Client: At the heart of this site is a phenylalanine on a helix of RelE, a translation repressor from Gallibacterium anatis.

The target sequence is: MAKFNLNAKNSFKRDAKKNLDLFFTAEWLEVINCLVNRISMPDKYCDHQLKGKLKVFRKCHVRPDLLLVYSVNEKLKQIELIRLASHSDLF

My starting nanobody is: EVQLVESGGGLVQTGDSLRLSCAASGSLSSDYWMAWFRQAPGKQRELVARVDDDGDTKYADFAKVRFTISRDTAKQTVYLQMSSLRPEDTAVYYCAVVDNFIVYWGQGTQVTVSS

Structure prediction before any mutation:
């Protein structure tokens, strides 16, 4: 079973520094495990594709108030982490 | 693969100091973060302190006065200086590293503070 690699955009790295405690949580480990192994996330994370011009991106709720925006490159076997922020910060 | 080795734990008396060390082996990126957690019997694992890749620190409220986290980036090592130890500090202390947004845990080192 091929694992996908994680890459992060600078926007995600900046967001991550505001949310460092997240990366030690079971929720984050579960989300990342699903992403790198290409497993469907449990429903509580509300993972779905964005619409329109953003349809190459997906988002999920790693916490009710904290959204992960990411994309999947199947050819390169890469998960690209884009943003980690509240709904209001993304908007 | 990243491996973490904690050391410095042991049995001490109330009021004593201890310095915990944790060395990470293997290749880490330039942007890894390190932390100390602790878990007392029957309790949930809790953050003690963490230090990010820029050297910025955060402490749990119980640790702000008595504990100091530091890191040696050349040795990929994080330290926890604990002073004025109390029996309620008795726990297994775990080192953690987040590298490329993936967490690695050490096996823990026991700290026991007798009255």
């Amino acid at each position: 079973m091929a694992k996908f690699n994680l890459n992060a955009k600078n926007s995600f790295k900046r967001d991550a520094k505001k949310n460092l405690d997240l990366f030690f949580t079971a929720e984050w480990l579960e989300v990342i495990n699903c992403l790198v192994n290409r497993i469907s996330m449990p429903d509580k994370y509300c993972d779905h594709q964005l619409k329109g011009k953003l349809k190459v991106f997906r988002k999920c709720h790693v916490r009710p108030d904290l959204l992960l925006v990411y994309s999947v490159n199947e050819k390169l076997k890469q998960i690209e982490l884009i943003r980690l922020a509240s709904h209001s910060d993304l908007f | 693969e990243v491996q973490l080795v904690e050391s410095g734990g042991g049995l001490v008396q109330t009021g004593d100091s201890l310095r915990l060390s944790c060395a990470a082996s293997g290749s880490l990126s330039s942007d890894y973060w390190m932390a100390w957690f602790r878990q007392a019997p029957g309790k949930q694992r809790e953050l003690v302190a963490r230090v990010d890749d820029d050297g910025d620190t955060k402490y749990a409220d119980f640790a702000k006065v008595r504990f100091t986290i530091s890191r040696d980036t050349a040795k990929q090592t994080v330290y926890l200086q604990m002073s004025s130890l109390r029996p309620e500090d008795t726990a297994v202390y775990y080192c953690a590293v987040v590298d490329n947004f993936i967490v690695y845990w050490g096996q823990g080192t026991q700290v026991t503070v007798s009255s």

How do they meet?

Consultant: Every structure and outcome here is predicted, and none comes from a binding measurement. With each chain numbered sequentially, without an antibody scheme, that phenylalanine is target F24, surrounded by binder A35, F37, A96, V98 and V103. In CDR1, W33 lies against target L20 and F23. In CDR2, D53 and D54 form salt bridges with target K17, and R50 and K58 with target D21. In CDR3, F101 nestles among target A8, F12 and F23, with a backbone hydrogen bond to W28, while I102 meets target L6.

Client: Would W33I/N100M/F101I/V103W hurt how this binder sticks?

Consultant: Yes, it's predicted to hurt badly. No reliable pose emerges. Losing the rings of W33 and F101, both against target F23, may contribute, as may extra bulk beside target F24.

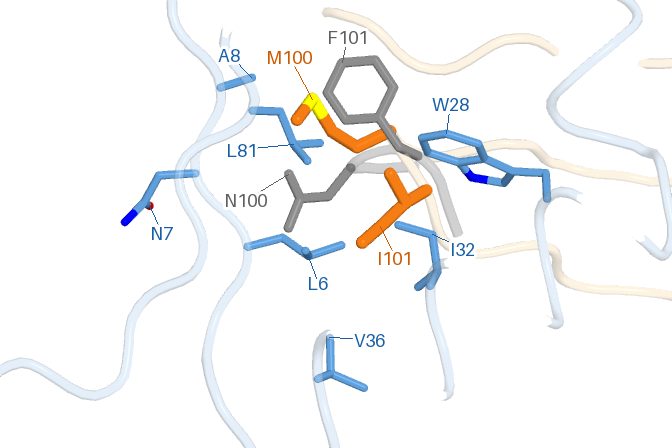
F101I/N100M on the earlier pose near target L6, A8 and W28, with old side chains gray, new ones orange and target residues blue. Here and below, any dashes link polar atoms that lie close in one sampled model; only those that persist from model to model count as bonds in the text.

Client: Is binding preserved with W33R/V98A?

Consultant: No, it's expected to drop, and the binder's placement becomes uncertain. Arginine brings charge where tryptophan covers target L20 and F23, and alanine offers F23 and F24 less surface than valine. Either could suit this greasy patch poorly.

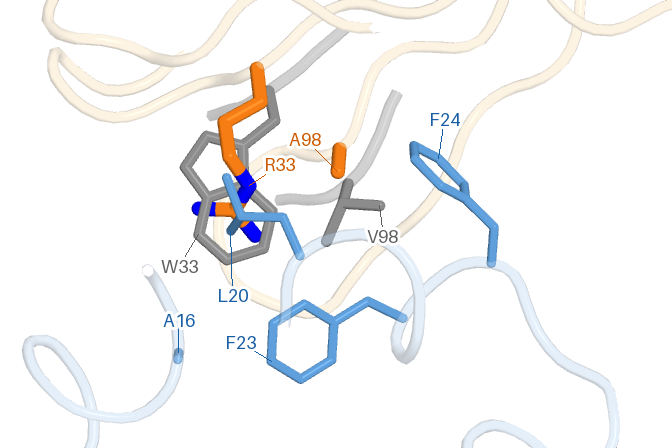
W33R/V98A with target L20, F23 and F24.

Client: Is D31G/D53L an improvement or a regression?

Consultant: A predicted improvement, so it becomes the running best. Binder position 31 has no lasting contact either way, 53 gives up its salt bridge to target K17, and W33 gains contact with target F24. That trade doesn't clearly explain the gain.

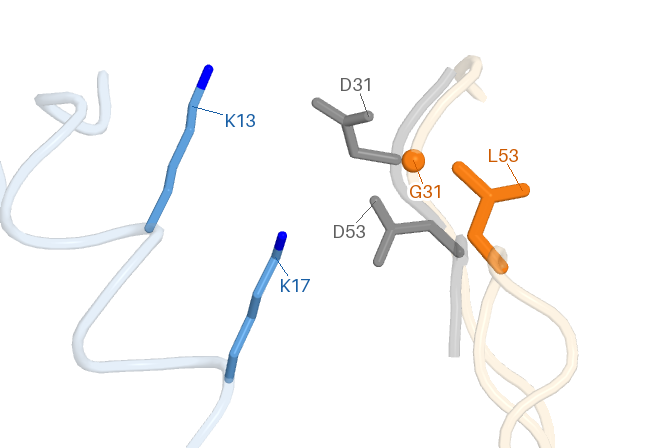
D31G/D53L with target K13 and K17.

Client: Does W33F/R50K/F101Y/I102V tend to improve or spoil binding?

Consultant: It tends to spoil it in the prediction. F33 keeps the tryptophan's partners and Y101 adds target A16. However, K50 loses target L20 while still pairing with D21, V102 only grazes target L6 and I32, and V103 shifts from target F24 to L29. Looser hydrophobic contact may be the cost.

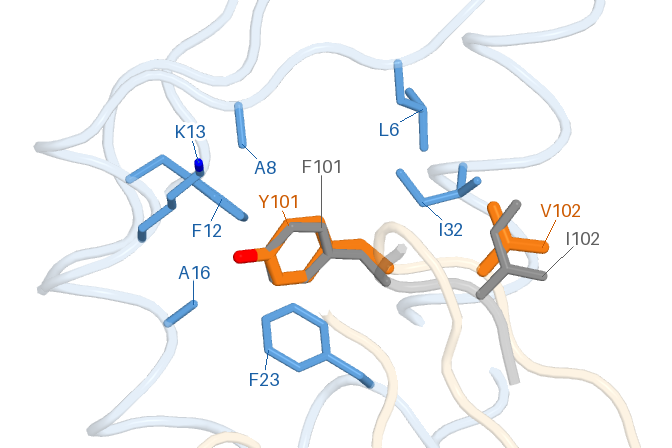
F101Y/I102V with target L6, F12, A16 and I32.

Client: How would you describe the impact of A96S/N100D?

Consultant: Strongly negative for predicted binding, with no dependable pose. Serine puts a hydroxyl where A96 meets target F24, and aspartate puts a charge where N100 brushes target L6. Burying either could be costly.

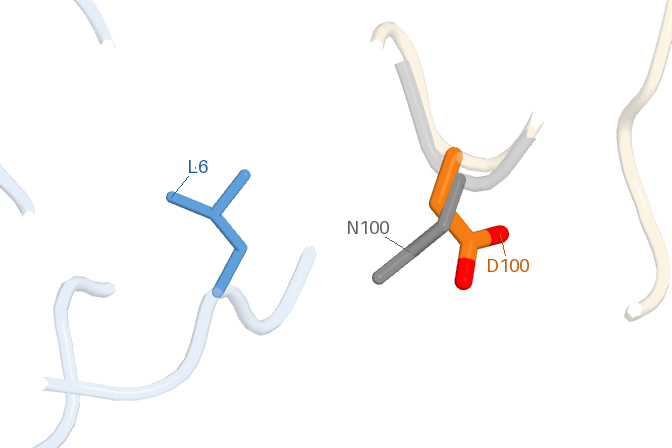
N100D on the earlier pose, with target L6.

Client: Would R50K/V98I hurt binding?

Consultant: Yes, it's predicted to hurt a lot, and the complex is poorly defined. Lysine may again miss arginine's contact with target L20, and isoleucine may crowd valine's place against target F23 and F24.

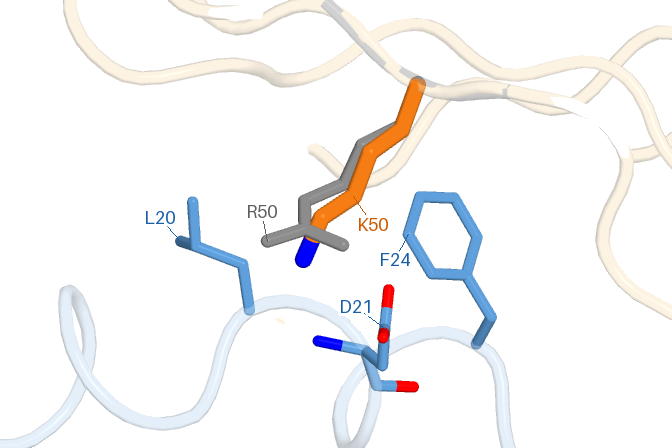
R50K on the earlier pose, with target L20, D21 and F24.

Client: Is binding preserved with W33L/D99Y?

Consultant: Preserved and greatly improved, as modelled, so both changes join the running best. L33 keeps target L20 and F24 but releases F23, while binder position 99 has no stable contact before or after. Leucine may fit more comfortably, or tyrosine may influence CDR3's shape, but this step can't separate them.

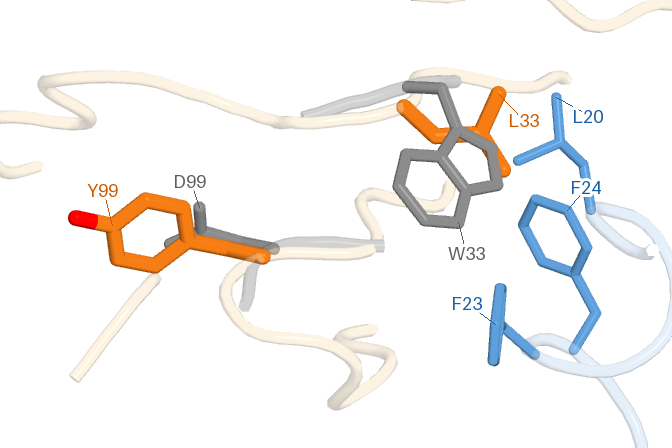
W33L/D99Y with target L20, F23 and F24.

Client: Is D52W/N100W/F101M/V103Y an improvement or a regression?

Consultant: A large predicted regression, without a trustworthy pose. Methionine replaces the ring lodged among target A8, F12, F23 and W28, while bulky aromatics replace smaller residues beside target L20, L6 and F24. Crowding is plausible.

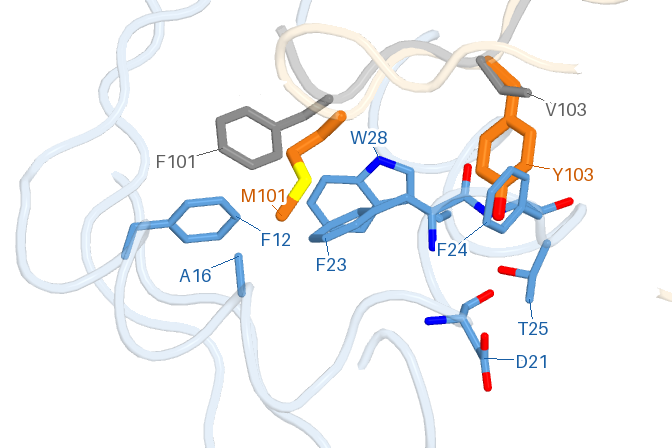
F101M/V103Y on the earlier pose, with target F12, F23, F24 and W28.

Client: Does V98I/V103T tend to improve or spoil binding?

Consultant: It's expected to spoil it severely. Like valine, I98 meets target F23 and F24. V103 only skims those rings, whereas T103 hydrogen-bonds to the backbone of target F23 and touches L29. The contacts don't explain this loss.

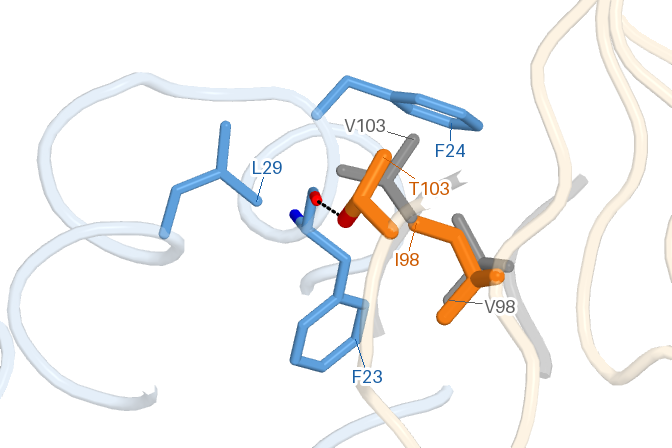
V98I/V103T with target F23, F24 and L29.

Client: What is the impact of F101N/I102S?

Consultant: Very negative, by prediction, and the binder can't be placed reliably. F101 fills the pocket around target F12, and I102 covers target L6 and I32. Smaller, polar side chains probably leave those surfaces poorly matched.

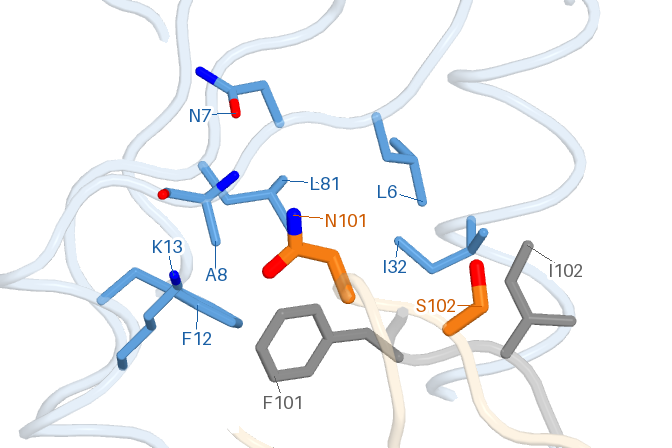
F101N/I102S with target L6, A8, F12 and I32.

Client: Would S29F/L53D/G55L/V103A hurt binding?

Consultant: No, it's actually predicted to help, and all four changes carry forward. D53 restores the salt bridge to target K17, and A103 settles against target F24, which valine only skims. Binder F29 and L55 make no lasting contact, but the unchanged Y32 now rests on target K17, L20 and F23. The binder may sit more snugly, though no single change can take the credit.

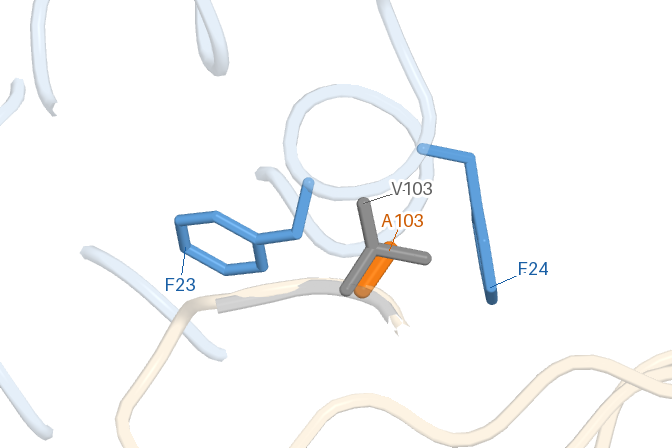
V103A with target F23 and F24.

Client: Is binding preserved with V98H/I102V?

Consultant: No, computed binding falls sharply, and no convincing pose remains. Histidine is larger and more polar than the valine against target F23 and F24, and shortening I102 may weaken its hold on target L6 and I32.

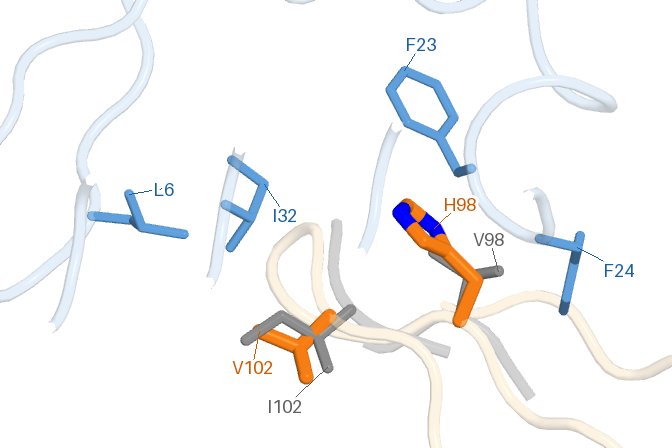
V98H/I102V with target L6, F23, F24 and I32.

Client: Is Y32L/D52N an improvement or a regression over the running best?

Consultant: A predicted regression. Both positions keep target L20 but lose K17: leucine lacks tyrosine's reach, and neutral asparagine can't form aspartate's salt bridge. F101 gains target A16, but A103 loses target F24. The lost contacts plausibly outweigh the new one.

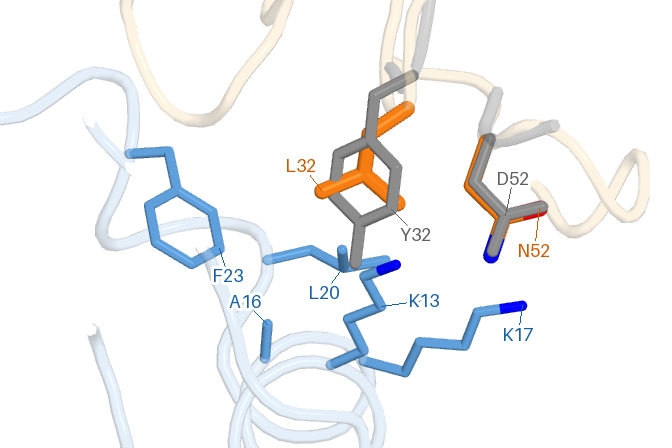
Y32L/D52N with target K17, L20 and F23.

Client: Does Y32R/F101Y tend to improve or spoil binding?

Consultant: Seemingly neither in the prediction, so the running best stays. R32 gives up tyrosine's contacts with target K17, L20 and F23, while K58 adds close contact with target D21. Y101 keeps phenylalanine's partners and backbone hydrogen bond, suggesting that the pocket accepts either ring.

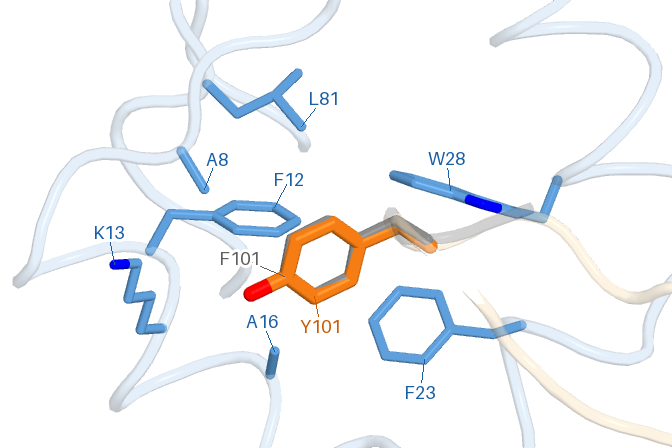
F101Y with target A8, F12, F23 and W28.

Client: How would you describe the impact of L33F/D53Y?

Consultant: Negative, as modelled. F33 adds target F23 to leucine's contacts, but Y53 trades the salt bridge with target K17 for a glancing touch on L20, and binder Y32 loses its contacts. The new rings may displace their neighbour.

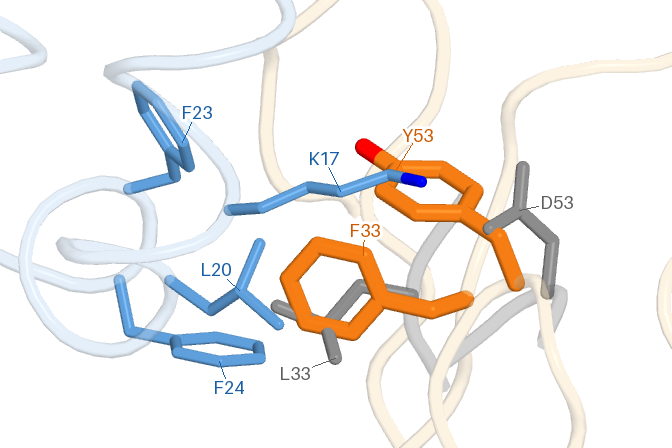
L33F/D53Y with target K17, L20, F23 and F24.

Client: Would Y32Q/D53S/D54T/F101P hurt binding?

Consultant: Yes, it's predicted to hurt greatly. Binder positions 52, 53 and 54 all lose their salt bridges to target K17. Q32 retains only target L20, which R50 and D52 release. P101 keeps the backbone hydrogen bond but exchanges target A8 for L81. New contacts from L33 to target D21 and N100 to target F23 apparently can't offset the missing charges and rings.

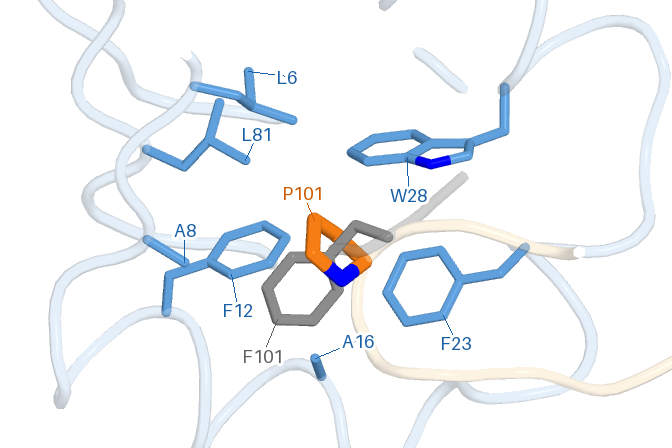
F101P with target A8, F12, F23, W28 and L81.

Client: Which design comes out best overall?

Consultant: The one carrying S29F/D31G/W33L/G55L/D99Y/V103A. It's predicted to bind far better than the start, with a confidently modelled interface.

Its sequence is: EVQLVESGGGLVQTGDSLRLSCAASGSLFSGYLMAWFRQAPGKQRELVARVDDDLDTKYADFAKVRFTISRDTAKQTVYLQMSSLRPEDTAVYYCAVVYNFIAYWGQGTQVTVSS

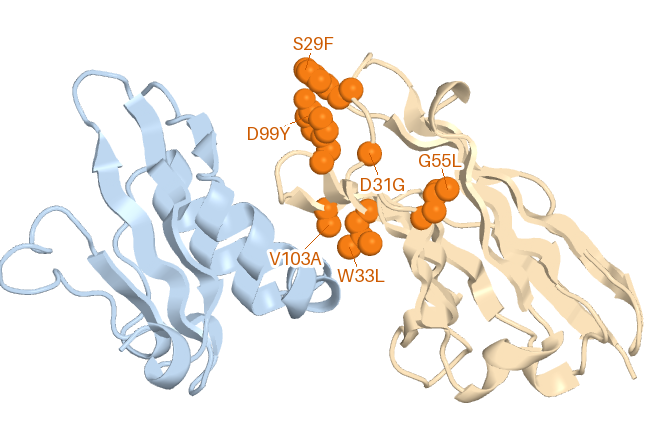
The final complex, with the target pale blue, the binder pale orange and side chains that differ from the start as orange spheres.

Client: So what does this target want from a binder?

Consultant: The predictions favor a close hydrophobic fit around target F24, from compact binder residues L33, A35, A96, V98 and A103, backed by framework F37 and W105. They favor phenylalanine or tyrosine at binder 101 for the pocket by target F12, and isoleucine at 102 for target L6 and I32.

They also favor complementary charges: binder D52, D53 and D54 around target K17, and R50 and K58 opposite target D21. Binder Y32 adds cover over target L20 and F23, though neither it nor D53 appears indispensable.

They argue against polar replacements at binder 96, 98, 102 and 103, extra bulk at 98 or 103, and removing the aromatic ring at 101. Because every step combines changes, these preferences remain inferences.